A nanobody against a helical face of a ribosome-associated protein

The surface this nanobody covers on its target, a ribosome-associated protein, is almost entirely helical. Nonpolar side chains lie there among glutamates, histidines and a lysine. Every structure here is a prediction, and every change in binding comes from a computer model rating those predicted interfaces, not from an experiment.

Target sequence: MSAKKEIQNLNNRIDKYKHKLAAAIERRDQSIIHQFEREMAKLEKQVAQLKHKESYDLNKERKELSDKPFSRPITKQEQADMGQLKRRVKGLVVVHPLTKLGKALRVDEVTGFADKEF

Starting nanobody sequence: QVQLQESGGGLVQAGGSLRLSCAASGRISSFQRIGWYRQAPGKERELVATIVNNVTEVYADSVRGRFTIARDNAKNTVYLQMNSLNPEDTAVYYCNAVKTGRRPADDAEYWGQGTQVTVSS

In silico complex, binder last:
Amino acid sequence: MSAKKEIQNLNNRIDKYKHKLAAAIERRDQSIIHQFEREMAKLEKQVAQLKHKESYDLNKERKELSDKPFSRPITKQEQADMGQLKRRVKGLVVVHPLTKLGKALRVDEVTGFADKEF
Amino acid sequence: QVQLQESGGGLVQAGGSLRLSCAASGRISSFQRIGWYRQAPGKERELVATIVNNVTEVYADSVRGRFTIARDNAKNTVYLQMNSLNPEDTAVYYCNAVKTGRRPADDAEYWGQGTQVTVSS
């Protein structure tokens, strides 16, 4: 299960507790209020941990990308026609705006292993 | 030792809006719940809205969709935006904060003095 889907499942469970907690507060059931507050706090912590892991993983990828020997900005011609970019990078080991990592990091560069004249 | 001060009450026509404020003397992030109750004449005090665990907004059914609770940690203030008011919303509105203990009996509860909201038809 992806982190995004797991976060959504946790948020759905939190939403159900919202309604139950409102009812418990209305009837002043202090033991049940305490129980639901604790359960919601556990779920909220799990959501925060998953979001933190995603941020950590992206920062790790960003650092690894900054260590590559080649980098250049995408050209205006490539911005206007990304097919040109795809043809130019064919066979190279690079990250660019159309790669999965490039989309996740929102890059505007070609970075990786390429000749300086690329 | 925690002081809660409400403001923003008043007279408003049906269909109108009001925004209530509750200023706290301590850090509002320290409360397990902070929010609003109301009491109309001859009725028991009832929940309106509360923020739970600093993140989760909980509403009574009678106000869901019309009222919005929000907080500003920098100002130690909790707000209640009340829209589409009707005469049944007429009540004294109280700010309430709860610090939970290890057991329910150890909970500390704090109340403001209240602010009157009157909705005329």

Residues are numbered sequentially along each chain, not by an antibody scheme. In the starting model, the nanobody's CDR1 meets target Glu37, while CDR2 stretches from target Lys18 and Leu21 across to Met40 and Glu44. CDR3 lies against target Gln30, Ser31 and His34. In the framework, binder Leu47 rests on target Ala22 and Ile25, and binder Glu46 sits near the similarly charged target Glu26. Each variant is made from the best design so far and compared with it.

1. Variant R33L gives a predicted loss of affinity. Binder Arg33, in CDR1, forms a salt bridge with target Glu37. Leucine can neither balance that carboxylate's charge nor donate a hydrogen bond to it, which probably accounts for the loss. The model cannot place the variant reliably, so leucine's own contacts are unknown. Arg33 stays.

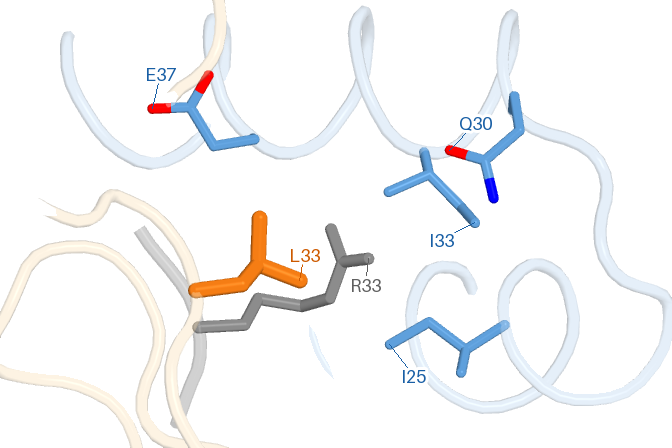
Close-up of R33L with the old side chain in gray, the new one in orange, and target Ile25, Gln30, Ile33 and Glu37 in blue. Only one of the repeated predictions is pictured each time, with dashes for its possible hydrogen bonds; only those that persist from model to model count as bonds in the text.

2. The T50E mutant should bind the target far less avidly than the best design so far. Binder Thr50, in CDR2, only grazes target Ile25, and no dependable bound arrangement emerges with glutamate in its place. A likely explanation is that a longer, charged side chain must shed water beside a nonpolar residue that offers nothing in return. Threonine is kept.

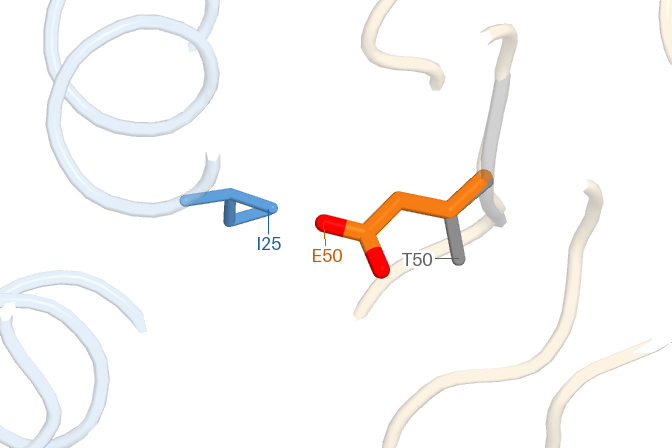
Close-up of T50E beside target Ile25, with the variant laid onto the earlier design's pose.

3. Set the R103H variant against the best design so far, and the two are predicted to bind about equally. Binder Arg103, in CDR3, just brushes target His34, and histidine makes no lasting contact with the target. The arginine apparently contributes little here, but with nothing gained the replacement is not adopted.

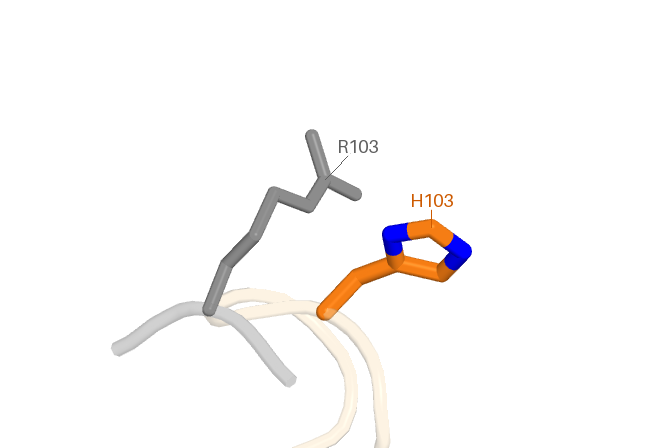
Close-up of R103H, with no target residue near enough to be drawn.

4. As a result of R33T, predicted affinity falls sharply. The binder again gives up its CDR1 salt bridge to target Glu37, and the complex cannot be modelled with confidence. Threonine is polar, but it is uncharged and probably too short to stand in for arginine's long reach. The design keeps Arg33.

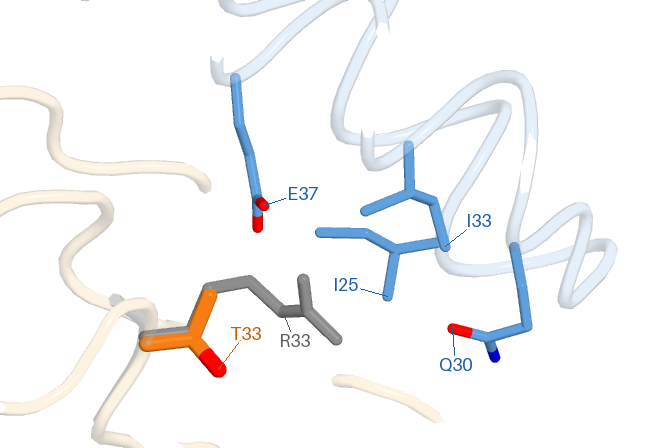
Close-up of R33T, laid onto the earlier design's pose, with target Ile25, Gln30, Ile33 and Glu37.

5. Variant R33I brings a predicted drop in affinity. Like leucine, isoleucine offers only hydrocarbon where binder Arg33 offers a positive charge to target Glu37, and its placement is likewise uncertain. Nonpolar bulk seems unable to make up for the salt bridge, and the variant is set aside.

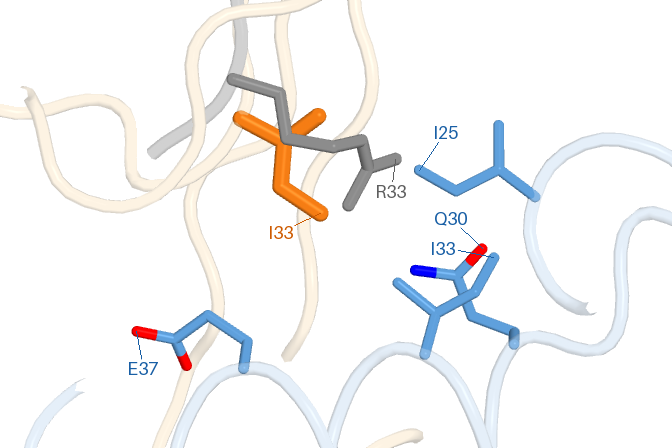
Close-up of R33I with target Ile25, Gln30, Ile33 and Glu37.

6. The G101I mutant should bind about as well as the best design so far. Binder Gly101, in CDR3, is at the very edge of contact with target His34. Isoleucine finds no consistent partner, and neighboring binder Thr100 stops resting on His34. The loop appears to tolerate the extra bulk without putting it to use, so glycine remains.

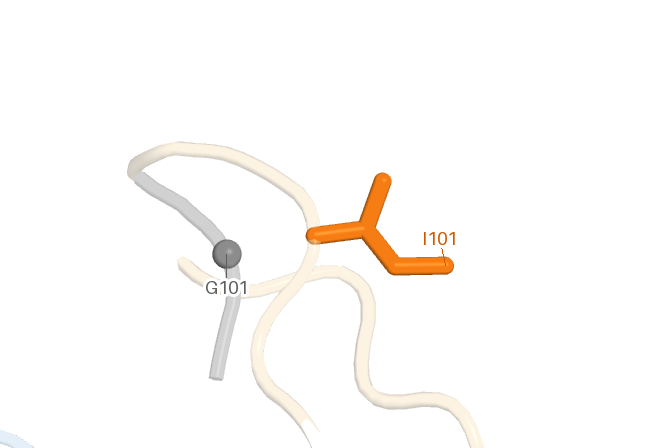
Close-up of G101I, where no target residue lies close enough to be shown.

7. Compared with the best design so far, the T100R variant is predicted to bind more tightly. Binder Thr100, in CDR3, lies against target His34, and arginine does the same, so the contacts alone do not explain the gain. A long, positive side chain may suit a site close to the acidic target Glu37, although no salt bridge from it appears at this stage. T100R is carried forward.

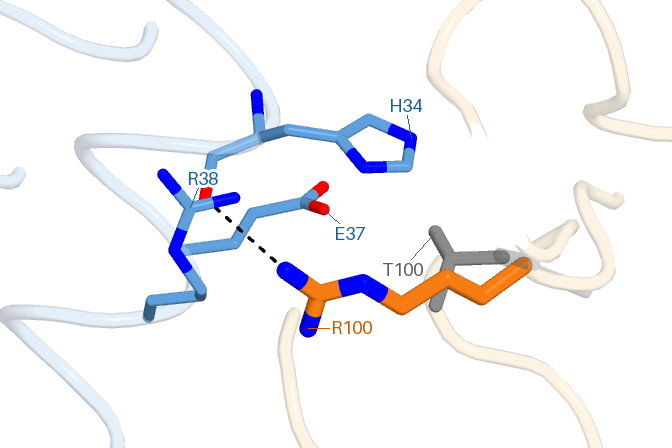
Close-up of T100R with target His34, Glu37 and Arg38.

8. With N53P, computed affinity decreases steeply. Binder Asn53, in CDR2, hydrogen-bonds to both the backbone of target Glu37 and to target Glu44. Proline has no hydrogen-bond donor, and its ring restricts the backbone, so it probably removes these links and may also bend the loop. The model settles on no trustworthy pose, and asparagine is retained.

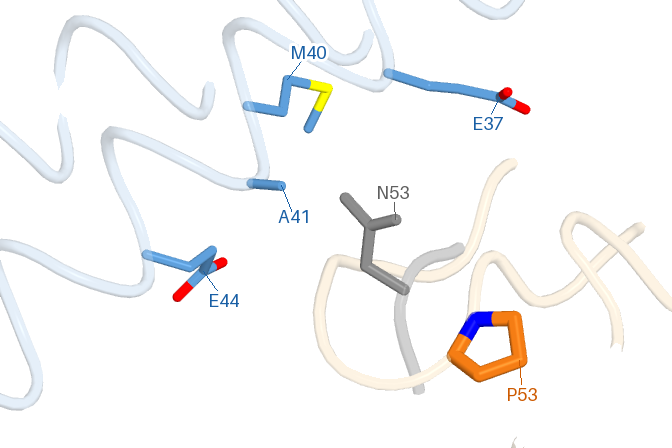
Close-up of N53P with target Glu37, Met40, Ala41 and Glu44.

9. Variant D107T leads to a predicted loss of affinity. Binder Asp107, in CDR3, lies against target His34 and hydrogen-bonds to it, whereas threonine keeps no stable contact with the target. Binder Gln32, in CDR1, also loses its contact with target Glu37. The cost may therefore reflect a wider shift of the loops as well as the missing hydrogen bond. Asp107 stays.

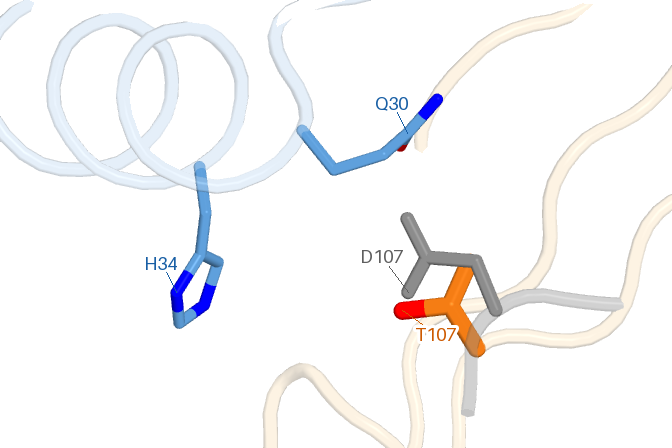
Close-up of D107T with target Gln30 and His34.

10. The V52H mutant should bind less avidly than the best design so far. Binder Val52, in CDR2, sits against target Leu21 and Glu37. Histidine keeps those contacts, reaches target Met40 and hydrogen-bonds to Glu37, while binder Tyr37 in the framework comes to rest on target Ile25. These additions do not explain a loss. Perhaps burying a larger, polar ring beside leucine and methionine costs more than the new contacts repay. Valine is kept.

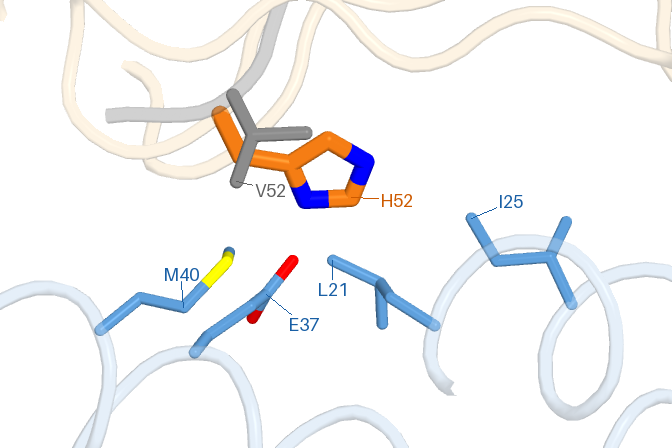
Close-up of V52H with target Leu21, Ile25, Glu37 and Met40.

11. Next to the best design so far, the V58Q variant is expected to bind much more weakly. Binder Val58, in CDR2, fits against target Lys18 and Ala22, where a compact nonpolar group can lie close to the helix. Glutamine is longer and carries an amide that needs hydrogen-bond partners, so it plausibly spoils this fit. Its binding mode is unresolved, and the replacement is dropped.

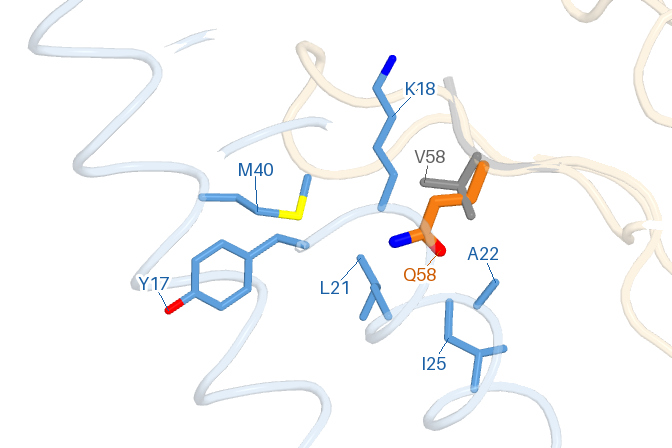
Close-up of V58Q, laid onto the earlier design's pose, with target residues including Lys18, Leu21, Ala22 and Ile25.

12. As a result of R33H, predicted affinity decreases. In the best design so far, binder Arg33 touches target Ile25 as well as forming its salt bridge with target Glu37. Histidine preserves the Ile25 contact but offers Glu37 only a hydrogen bond, and binder Gln32 loses touch with that glutamate. Together with the leucine, threonine and isoleucine results, this suggests that the position needs arginine's charge and reach. Arg33 remains.

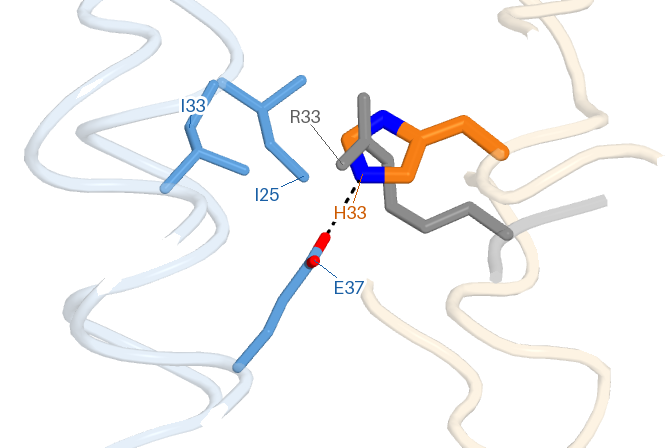
Close-up of R33H with target Ile25, Ile33 and Glu37.

13. Variant P104T comes out roughly level in predicted affinity. Binder Pro104, in CDR3, lies over target Gln30, Ser31 and His34, and threonine still covers Gln30 and His34. Neither the rigid ring nor the Ser31 contact seems essential. With no advantage to the change, proline stays.

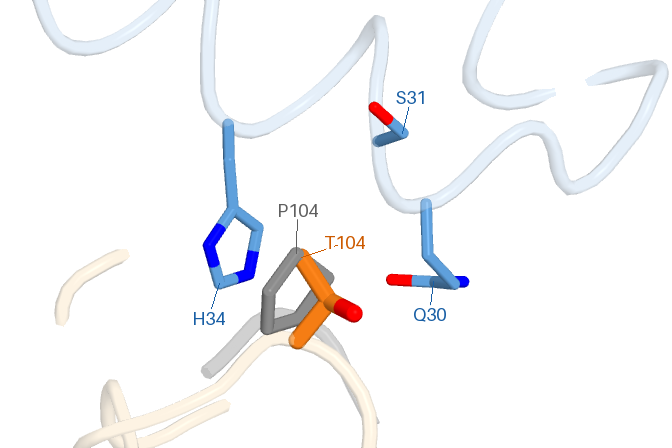
Close-up of P104T with target Gln30, Ser31 and His34.

14. The K99F mutant should bind more avidly than the best design so far. Neither lysine nor phenylalanine at this CDR3 position makes sustained contact with the target, so the effect is presumably indirect. Binder Tyr37 now meets target Ile25, and binder Val52 meets target Met40. Meanwhile, binder Pro104 loses its contact with target His34, and binder Asp107 loses its hydrogen bond to the same residue. The aromatic ring may reshape CDR3 and let the nanobody settle onto the nonpolar patch. K99F joins T100R in the design.

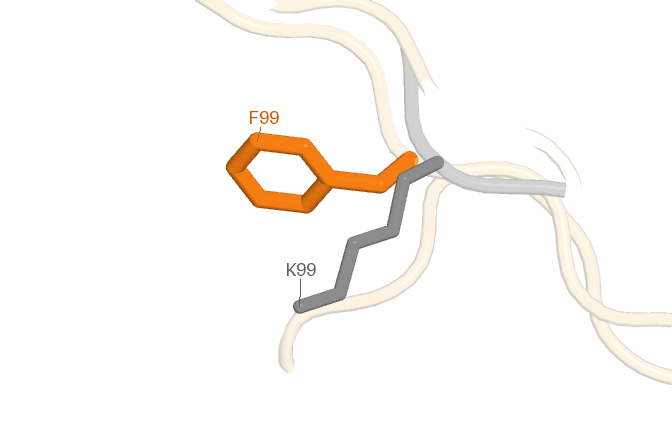
Close-up of K99F, with no target residue within drawing range.

15. Against the best design so far, the Q32K variant is predicted to bind far more weakly. Binder Gln32, in CDR1, rests against target Glu37. Lysine might seem a natural partner for a glutamate, yet the model finds no convincing way to dock the variant, and the contacts give no explanation. One possibility is that another positive charge crowds binder Arg33 and Arg100. Glutamine is retained.

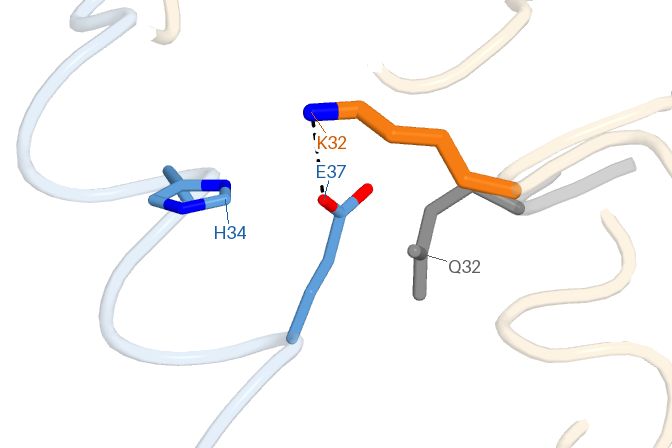
Close-up of Q32K with target His34 and Glu37.

16. With T56S, predicted affinity increases. Binder Thr56, in CDR2, touches target Lys18 and Met40 and hydrogen-bonds to target Glu44. Serine keeps the hydrogen bond and gives up the other contacts. The hydroxyl thus appears to be the useful part, and removing the methyl group may ease a tight fit, though the contacts do not show this. T56S is adopted.

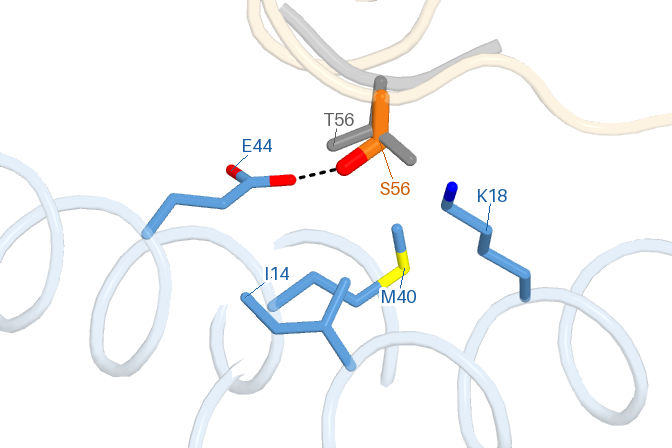
Close-up of T56S with target Ile14, Lys18, Met40 and Glu44.

The best design overall is T56S/K99F/T100R. It is predicted to bind far better than the starting nanobody, although confidence in its modelled interface is only moderate.

Final nanobody sequence: QVQLQESGGGLVQAGGSLRLSCAASGRISSFQRIGWYRQAPGKERELVATIVNNVSEVYADSVRGRFTIARDNAKNTVYLQMNSLNPEDTAVYYCNAVFRGRRPADDAEYWGQGTQVTVSS

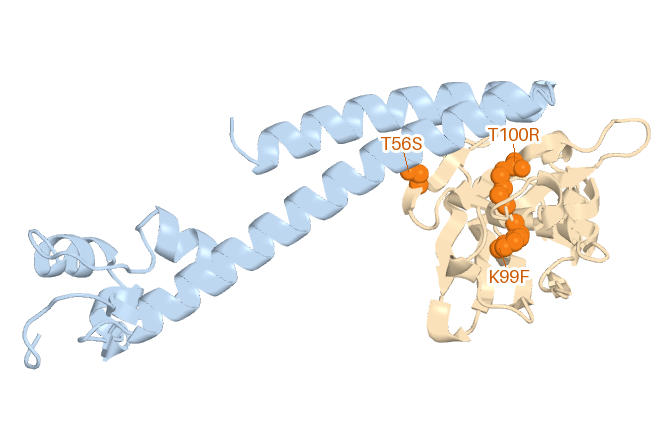
The whole final complex, with the target in pale blue, the binder in pale orange and the side chains that differ from the start as orange spheres.

On this target, the predictions favor a binder that pairs with the exposed glutamates and fits closely over the nonpolar residues nearby. Target Glu37 is best met by arginine at binder position 33. In the final model, binder Arg100 also forms a salt bridge with it and hydrogen-bonds to target His34. Target Glu44 is served by small, neutral hydrogen-bond donors, binder Asn53 and Ser56.

For the patch around target Leu21, Ala22, Ile25 and Met40, the predictions favor compact nonpolar side chains at binder positions 52 and 58. Framework Tyr37 and Leu47 complete that cover, while binder Glu44 and the backbone of binder Arg45 engage Arg28 in the target's loop. Phenylalanine is preferred to lysine at binder position 99, apparently for its effect on the binder's shape, and aspartate to threonine at 107. Positions 101, 103 and 104 each tolerate the replacement tried.

The modelled results argue against losing the charge at binder position 33, putting proline at 53 or adding lysine at 32. They also disfavor larger polar or charged side chains at 50, 52 and 58, beside the target's nonpolar patch, even when such a side chain adds contacts.